Target, ubiquinone menaquinone biosynthesis methyltransferase from Botryosphaeriaceae: MSAATPTQDGRRQPVTSLLTIGLDLDWAAAHLGHKLDMPTVRAAVAKGLQEFDAVPDLFHETYFFVPDDDDEVDNNNQENDDDRIRDEGRGVWAESERKIRGGGHQGRPWDGVCIGWGLRGQPDMTVVFERMVNLVREASPGSRLVFAGPAADHFGTAKRNWPNLRKVDQ

Starting nanobody binder, numbered sequentially along the chain: EVQLLESGGGEVQPGGSLRLSCAASGFTIFFYNMHWYRQAPGKQREWVSTITMNGKTDYAESVKGRFTISRDNAKNTLYLQMSSLRAEDTAVYYCARTRTRRRKPDVWGQGTLVTVKP

Predicted structure:
């Protein structure tokens, strides 16, 4: 059987790849929960990210970043070591770099990296946000940085940067 | 408060099929890695299958091609479709939740019994 011809109607491949990096919501509940309505935040984030599943020309993944979970290598904290996953990365920053550098669709570089409002809009997260932005610049320099606002409108964020994207279920 | 509740177990003939369900309450399964484990009489609990937060699936070698893990985020429910069942699949099946950077489940269901009669 030969390779399918490129002109057959209806055969399209995902053309846009997007990695979303958000603040881990369990961490946010524990550290910011007195400032935020966490059930509302969880529902909005889940809805916003799940809308990507209705976008046929989009390959997407989400990575939730944990700012101070001792996932970074720590020779002094042996009691937590058995529970943590260390073989895929030495800590949360190494894992973040691996996700960003490793690419998305078929291993190709991410067309975009979206940083969520939890990382960008919280004053306590300024240093983390700055480091994440610079990590994206270093690890995937061809990726467009895009930013979700407080409404967690993830599709709208992608659409304004790649206007040809569309949801197929209204 | 945080709970997982399995259902769908029962008796089945070899070669038959069952679909297990795991209803989650008190949290949203979308944000976690979700798993099925099983424990046969007299044996250790063993991992069966995982669906990650991003929807990637993985299976124990003994069930690959016969079992399919899936989830329905709108119903907050995890599923295990089991086909081509064998006597060695007889076990209590548990669903479990892990945080994305942890190995050990932090929430377990009560389990549902699957019996494959010879």
């Amino acid at each position: 059987m030969s390779a399918a011809t490129p002109t057959q109607d209806g055969r399209r491949q995902p053309v846009t790849s997007l990695l979303t990096i958000g603040l881990d919501l369990d961490w946010a509940a524990a550290h910011l929960g007195h400032k935020l309505d966490m059930p509302t935040v969880r529902a909005a984030v889940a809805k916003g990210l799940q809308e990507f599943d209705a976008v046929p020309d989009l390959f997407h993944e989400t990575y939730f970043f944990v700012p101070d979970d001792d996932d970074e290598v720590d020779n002094n904290n042996q009691e937590n070591d058995d529970d943590r996953i260390r073989d895929e990365g030495r800590g949360v920053w190494a894992e973040s770099e691996r996700k960003i550098r490793g690419g998305g669709h078929q291993g190709r570089p991410w067309d975009g990296v979206c940083i969520g409002w939890g990382l960008r809009g919280q004053p306590d997260m300024t240093v983390v946000f700055e480091r994440m932005v610079n990590l994206v610049r270093e690890a995937s320099p061809g990726s467009r940085l895009v930013f979700a606002g407080p409404a967690a409108d993830h599709f709208g964020t992608a659409k304004r940067n790649w206007p040809n994207l569309r949801k197929v279920d209204q | 408060e945080v709970q997982l509740l399995e259902s769908g177990g029962g008796e089945v003939q070899p070669g038959g099929s069952l679909r297990l369900s795991c209803a989650a309450s008190g949290f949203t399964i979308f944000f976690y890695n979700m798993h099925w484990y099983r424990q046969a009489p007299g044996k250790q609990r063993e991992w069966v299958s995982t669906i990650t937060m991003n929807g990637k699936t993985d299976y124990a070698e003994s069930v690959k091609g016969r079992f399919t893990i899936s989830r329905d985020n709108a119903k907050n429910t995890l599923y295990l479709q089991m086909s081509s069942l064998r006597a060695e699949d007889t076990a209590v099946y548990y669903c479990a939740r892990t945080r994305t950077r942890r190995r050990k489940p932090d929430v377990w269901g009560q389990g549902t019994l699957v019996t494959v009669k010879p």

All structures and outcomes below were predicted by a model, and none was measured in an experiment.

## Round 1: positions 32, 54 and 103

Computed against the starting design, binder substitutions Tyr32 to Trp, Asn54 to Tyr and Arg103 to Lys were strongly negative for binding. The original residues had hydrogen-bonded, respectively, to the target's Asp26, its Thr62 backbone and its Asp82 to Arg84 backbone. The variant could not be placed reliably, and no single substitution could be blamed. The start remained the working design.

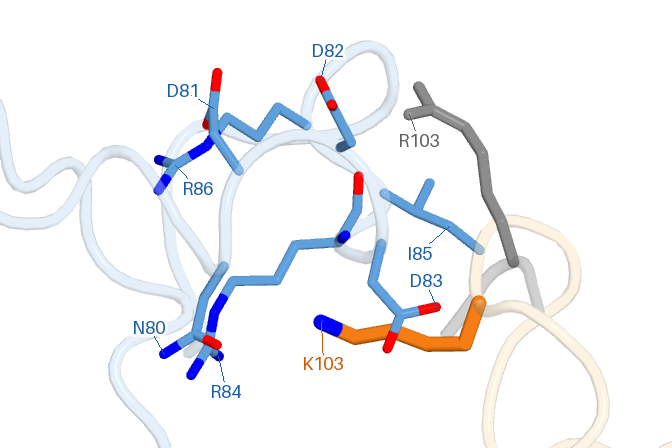
Arg103 to Lys, overlaid on the earlier pose, with the old side chain gray, the new one orange and target residues Asn80 through Arg86 blue. In every panel, a dashed line is a polar contact in that particular model; the discussion ignores those that don't recur across predictions.

## Round 2: position 28

Benchmarked against the working design, the Thr28 to Ile variant ranked higher for predicted binding. Threonine at this CDR1 position had made no lasting contact, whereas isoleucine rested against target Arg42 and Ala46. Replacing a hydroxyl with hydrocarbon probably let the loop cover more of this helix. Ile28 was carried forward.

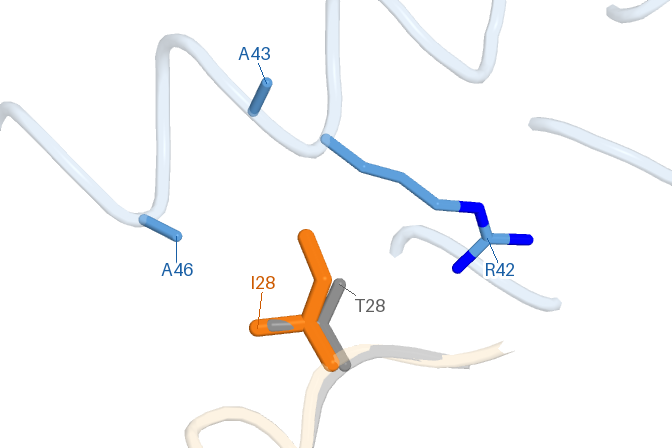
Thr28 to Ile beside target Arg42, Ala43 and Ala46.

## Round 3: position 32

For Tyr32 to Phe, the model expected binding to fall sharply. The substitution kept the CDR1 ring but removed the hydroxyl that had hydrogen-bonded to target Asp26, and no dependable pose emerged. Since nothing else changed, that hydroxyl appeared to be an important anchor. Tyr32 stayed.

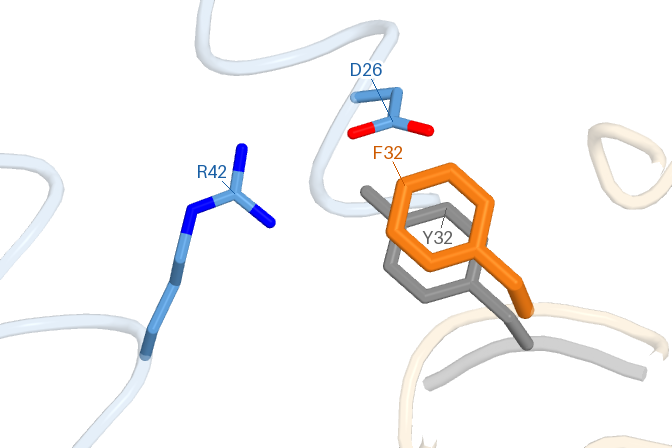
Tyr32 to Phe near target Asp26 and Arg42.

## Round 4: position 54

My guess from the prediction was that Asn54 to Arg greatly weakened binding. In CDR2, asparagine had lain against target Glu61 and hydrogen-bonded to the Thr62 backbone. Arginine might seem a natural partner for glutamate, but the variant's placement was uncertain. A short polar side chain may fit this strand better, and Asn54 was retained.

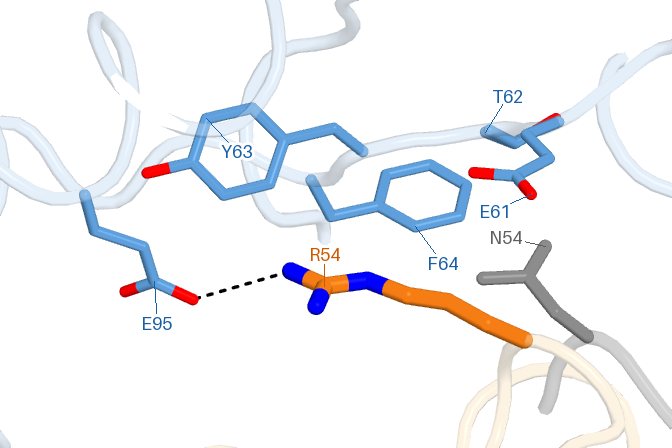
Asn54 to Arg with target Glu61 through Phe64 and Glu95.

## Round 5: positions 31, 101 and 102

Phe31 to Glu, Arg101 to His and Arg102 to Asp together computed as strongly negative for binding relative to the working design. Binder Phe31 had occupied a largely nonpolar patch formed by target Leu25, Arg42, Val45, Ala46 and Phe64. The two CDR3 arginines had made salt bridges to target Asp69, Glu95 and Asp83. No trustworthy pose remained, so a buried charge and lost charge pairing were only possible causes. The set was discarded.

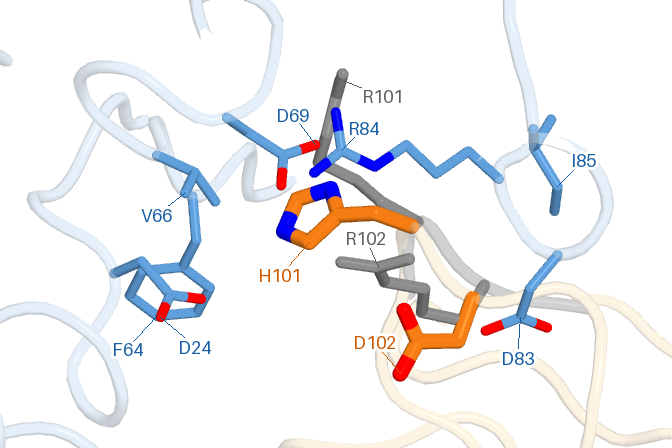
Arg101 to His and Arg102 to Asp, overlaid on the earlier pose near target Val66, Asp69, Asp83 and Arg84.

## Round 6: positions 31 and 101

Set against the working design, the variant with Phe31 to Leu and Arg101 to Ile ranked higher for predicted binding. Leu31 covered less than phenylalanine had, touching target Ala46 and Phe64. Ile101 gave up arginine's salt bridges and lay against target Tyr63, Phe65, Val92 and Glu95.

The binder also moved. Its Tyr37 and Trp47 reached target Ile85 and Arg84, and its Arg97 replaced Arg99 as the partner of target Asp26. The gain could have come from either substitution or their joint effect on the pose. Both were carried forward.

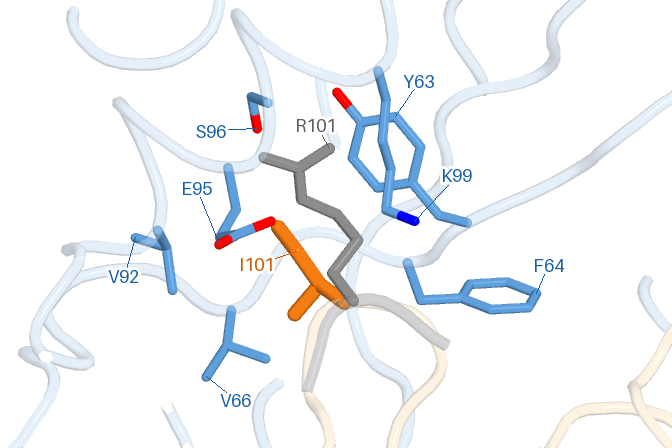
Arg101 to Ile near target Tyr63, Val92 and Glu95, with the earlier binder overlaid on the variant's pose.

## Round 7: position 30

For Phe30 to Met, binding was expected to hold about level. Methionine met the same target residues as the CDR1 ring, Ala46, Leu49 and Gln50, suggesting that this surface did not require an aromatic partner. The pose moved, restoring the bond from binder Asn54 to the target Thr62 backbone while losing the recent contacts of binder Tyr37, Trp47 and Arg97. The working design kept Phe30.

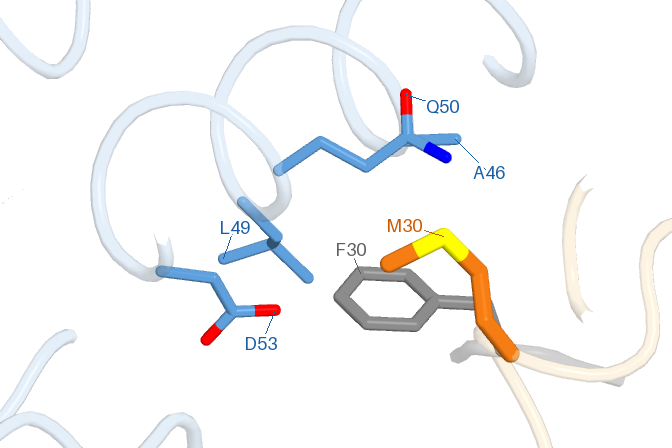
Phe30 to Met beside target Ala46, Leu49, Gln50 and Asp53.

## Round 8: positions 32, 100 and 103

My reading of the model was that Tyr32 to Glu, Thr100 to Ile and Arg103 to Tyr weakened binding severely. In the working pose, Tyr32 had bonded to target Asp26, Thr100 to the target Phe64 backbone, and Arg103 to target Glu88. The substitutions removed all three side-chain partners and may have set one acid against another at position 32, though the modelled complex was too uncertain to show this. None was kept.

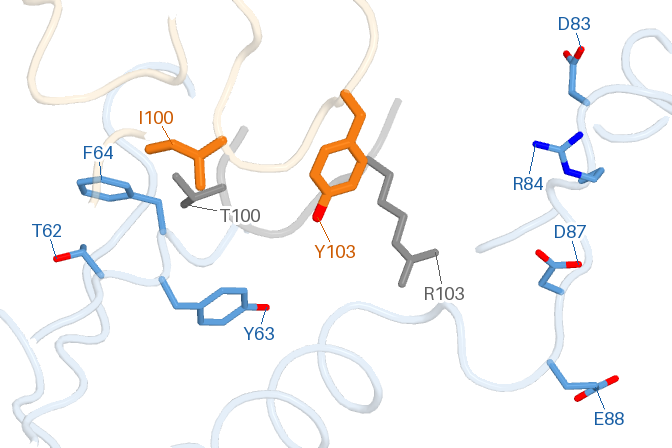
Arg103 to Tyr and Thr100 to Ile with target Tyr63, Phe64, Asp87 and Glu88.

## Round 9: positions 26, 27 and 32

Computed against the working design, Gly26 to Tyr, Phe27 to Gln and Tyr32 to Asn were negative for binding. Binder Tyr26 gained packing on target Arg42 and Gln27 only grazed the helix, while Asn32 no longer reached target Asp26. Nearby, binder Ile28 lost both its helix contacts. The added tyrosine apparently did not make up for these CDR1 losses, and the set was dropped.

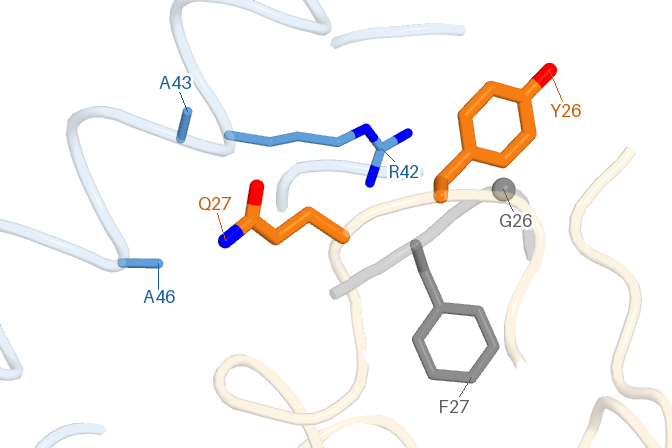
Phe27 to Gln and Gly26 to Tyr near target Arg42, Ala43 and Ala46.

## Round 10: positions 30, 53 and 101

Compared with the working design, the variant with Phe30 to Leu, Met53 to Leu and Ile101 to Arg ranked higher for modelled binding. Leu30 kept the same helix contacts, and Leu53 in CDR2 held target Thr62 and Phe64 while releasing Leu49. The restored Arg101 formed salt bridges with target Asp71 and Glu95, lay along Val66 and Val92, and paired its backbone with that of Ile85.

Arginine's long stem and charged tip seemed well matched to this mixed nonpolar and acidic site. However, the pose shifted too, and none of the substitutions was isolated. All three entered the working design.

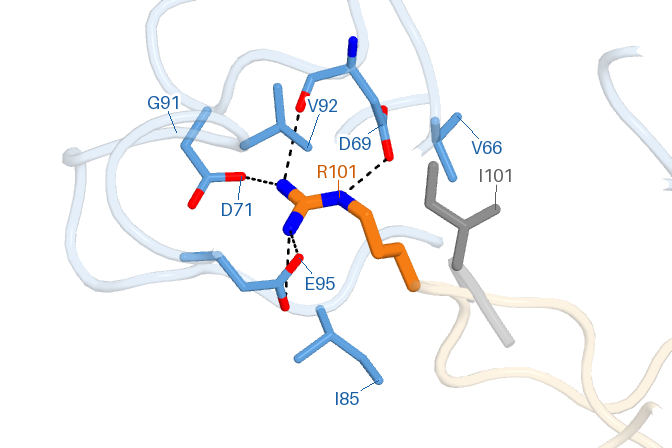
Ile101 to Arg among target Val66, Asp71, Ile85, Val92 and Glu95, with the earlier binder overlaid on the variant's pose.

## Round 11: position 101

For Arg101 to Lys, the model expected binding to fall. Lysine preserved the salt bridge to target Glu95 but not the one to Asp71, and neighbouring binder Thr100 lost its hold on target Asp24 and Val66. Positive charge alone seemed insufficient in this pose, perhaps because arginine's broader tip could span two acids. Arg101 stayed.

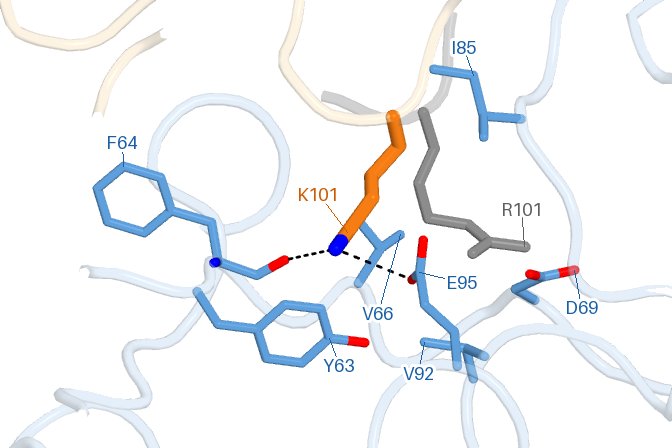
Arg101 to Lys with target Tyr63, Phe64, Val66, Ile85 and Glu95.

## Round 12: positions 99 and 101

Going by the prediction, I guessed that Arg99 to Tyr with Arg101 to Val greatly weakened binding. Tyr99 traded the salt bridge with target Asp26 for packing on Asp24 and Val66, while Val101 only brushed target Ile85 and Glu95. The binder moved and picked up other contacts, but these apparently could not replace the CDR3 charge pairs. Both arginines were retained.

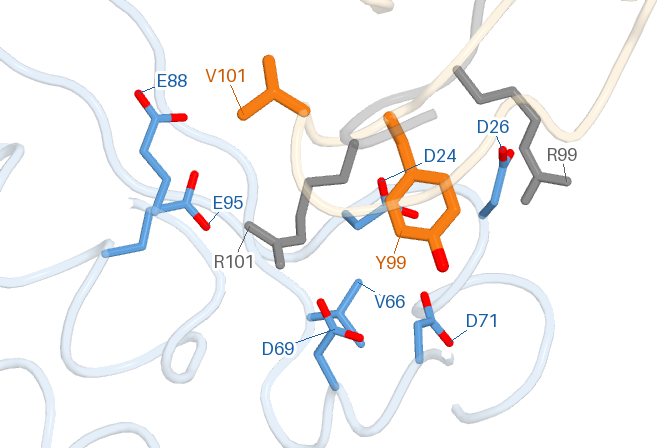
Arg101 to Val and Arg99 to Tyr near target Asp24, Asp26, Val66, Asp71 and Glu95.

## Round 13: positions 31, 56 and 101

Leu31 to Phe, Lys56 to Asn and Arg101 to Gln computed as strongly negative for binding versus the working design. Phe31 touched more of the target than leucine, adding Val45 and Phe64. Asn56 reduced a salt bridge with target Glu61 to a hydrogen bond, and Gln101 bonded to target Tyr63 and the Val66 backbone instead of the acids. Lost charge pairing was a plausible but unisolated cause. The working design was unchanged.

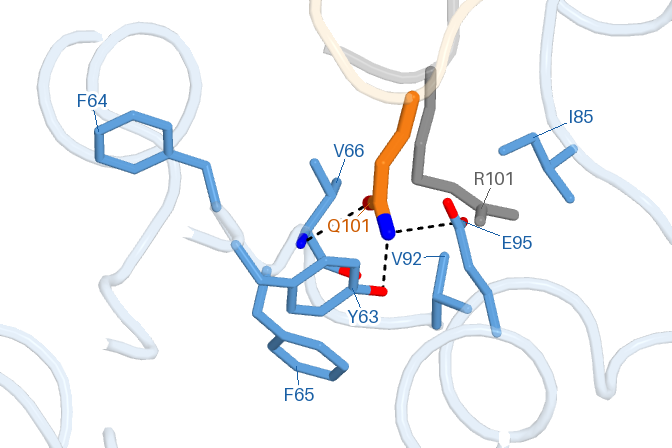
Arg101 to Gln among target Tyr63, Val66, Val92 and Glu95.

## Round 14: position 29

Benchmarked against the working design, the Ile29 to Leu variant ranked about equally for predicted binding. Neither side chain at this CDR1 position engaged the target consistently, which probably explained why exchanging the two isomers mattered little. Ile29 was left in place.

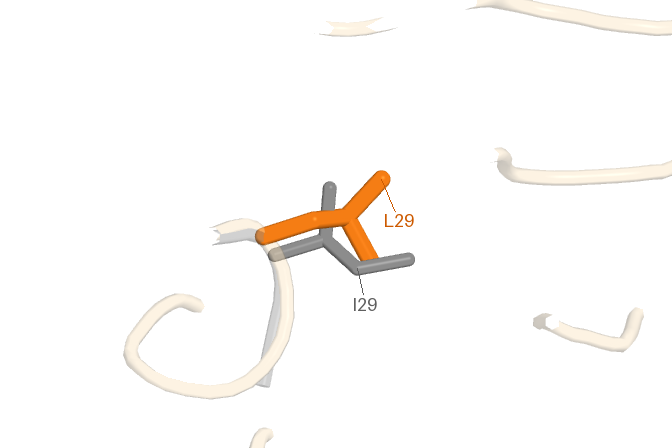
Ile29 to Leu, with no target residue near enough to be drawn.

## Round 15: position 31

For Leu31 to His, the model expected a steep fall in binding. Leucine had nestled against target Leu25, Arg42 and Ala46, and with histidine the binder found no well-defined placement. A polar ring probably suited this largely nonpolar patch poorly, given that both leucine and phenylalanine had been accommodated. Leu31 stayed.

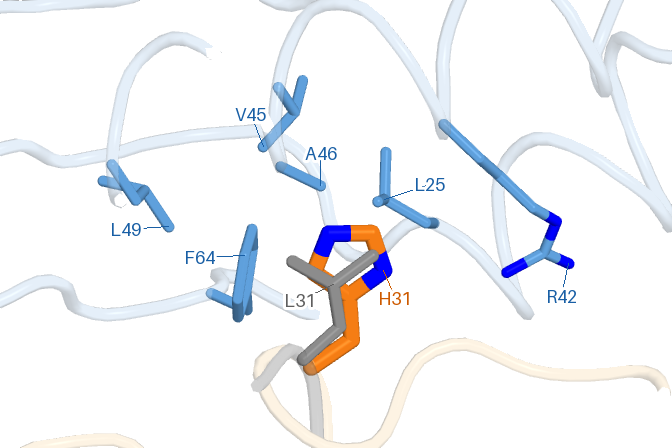
Leu31 to His beside target Leu25, Arg42, Val45, Ala46 and Phe64.

## Round 16: positions 54 and 100

My guess from the model was that Asn54 to His with Thr100 to Ser weakened binding a great deal. His54 kept the hydrogen bond to the target Thr62 backbone, although binder Leu53 lost contact with that residue. Ser100 gave up threonine's contacts with target Asp24 and Val66 and merely skimmed Phe64. Either a disturbed CDR2 or a looser CDR3 could have been responsible, and neither substitution was kept.

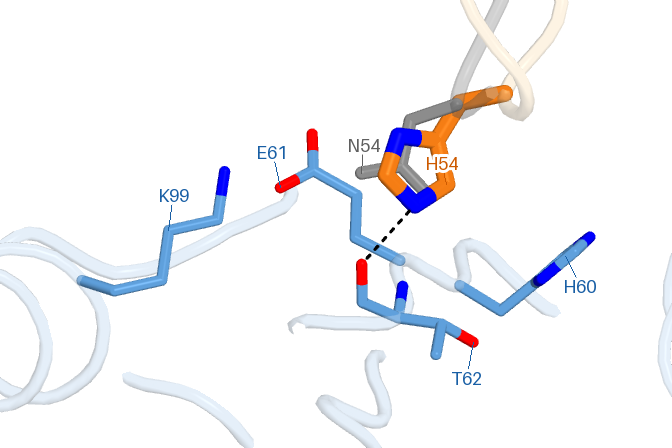
Asn54 to His with target His60, Glu61, Thr62 and Lys99.

## Round 17: positions 31 and 101

Computed against the working design, Leu31 to His with Arg101 to Tyr was strongly negative for binding. Tyrosine could not reproduce arginine's salt bridges to target Asp71 and Glu95, but there was no credible pose to inspect. His31 alone had already produced a similar result, so the effect of Tyr101 remained unknown. The pair was set aside.

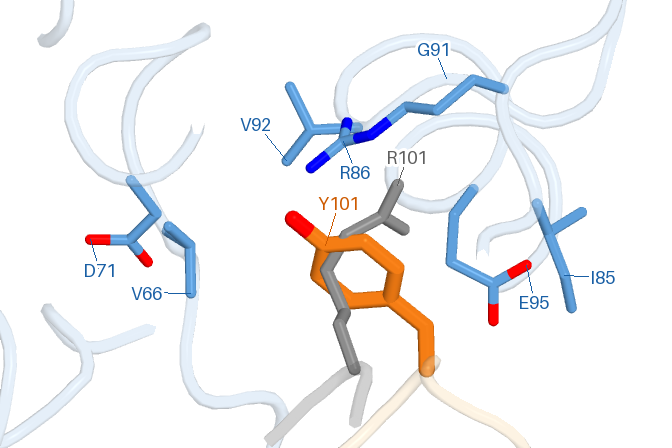
Arg101 to Tyr near target Val66, Asp71, Ile85, Val92 and Glu95.

## Round 18: positions 28, 54 and 103

Against the working design, the variant with Ile28 to Tyr, Asn54 to Tyr and Arg103 to Lys ranked far lower for predicted binding. Local contacts did little to explain this: Tyr28 still met the target helix, Tyr54 still bonded to target Thr62, and Lys103 kept the backbone pairing with target Asp83. Elsewhere, binder Tyr32 lost target Asp26 and binder Leu53 lost target Thr62, so the bulkier residues may have displaced other anchors. The set was not adopted.

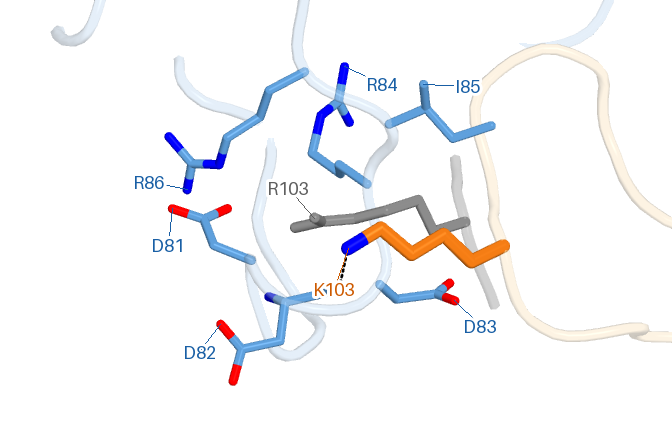
Arg103 to Lys along target residues Asp81 through Arg86.

## Final design and target preferences

The best design in the series was the working design from round 10: EVQLLESGGGEVQPGGSLRLSCAASGFIILLYNMHWYRQAPGKQREWVSTITLNGKTDYAESVKGRFTISRDNAKNTLYLQMSSLRAEDTAVYYCARTRTRRRKPDVWGQGTLVTVKP

It differed from the start by Thr28 to Ile, Phe30 to Leu, Phe31 to Leu and Met53 to Leu. It ranked far higher for predicted binding, and its interface was modelled with confidence.

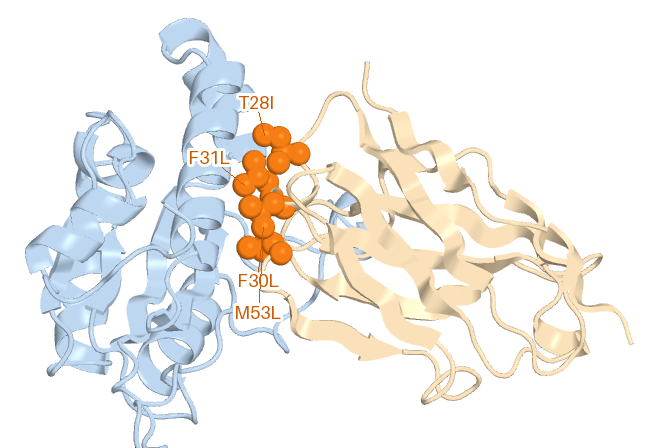
The whole final complex, with the target pale blue, the binder pale orange and the side chains that differ from the start as orange spheres.

The predictions favored nonpolar side chains at binder positions 28, 30 and 31, facing the target helix from Arg42 to Gln50, and at position 53, facing target Thr62 and Phe64. Only Ile28 was shown to help on its own. Position 30 accepted several nonpolar shapes, while position 31 did poorly with histidine.

Around that patch, they favored specific polar partners on the binder: the Tyr32 hydroxyl and Arg99 for target Asp26, a compact Asn54 for the target Thr62 backbone, Lys56 for target Glu61 and Thr100 for target Asp24. Binder Arg101 bridged target Asp71 and Glu95 and outranked lysine, although isoleucine served in a different pose. Binder Arg102 and Arg103 held the target loop around Asp83. Single substitutions supported the choices at 32, 54 and 101, whereas the other polar assignments rested on contacts and combined changes.

Overall, the predictions favored a nonpolar CDR1 face, intact hydrogen-bond anchors and a positively charged CDR3. They argued against polar residues at 31, losing the tyrosine hydroxyl at 32, bulky residues at 54, and removing several salt bridges without compensating packing.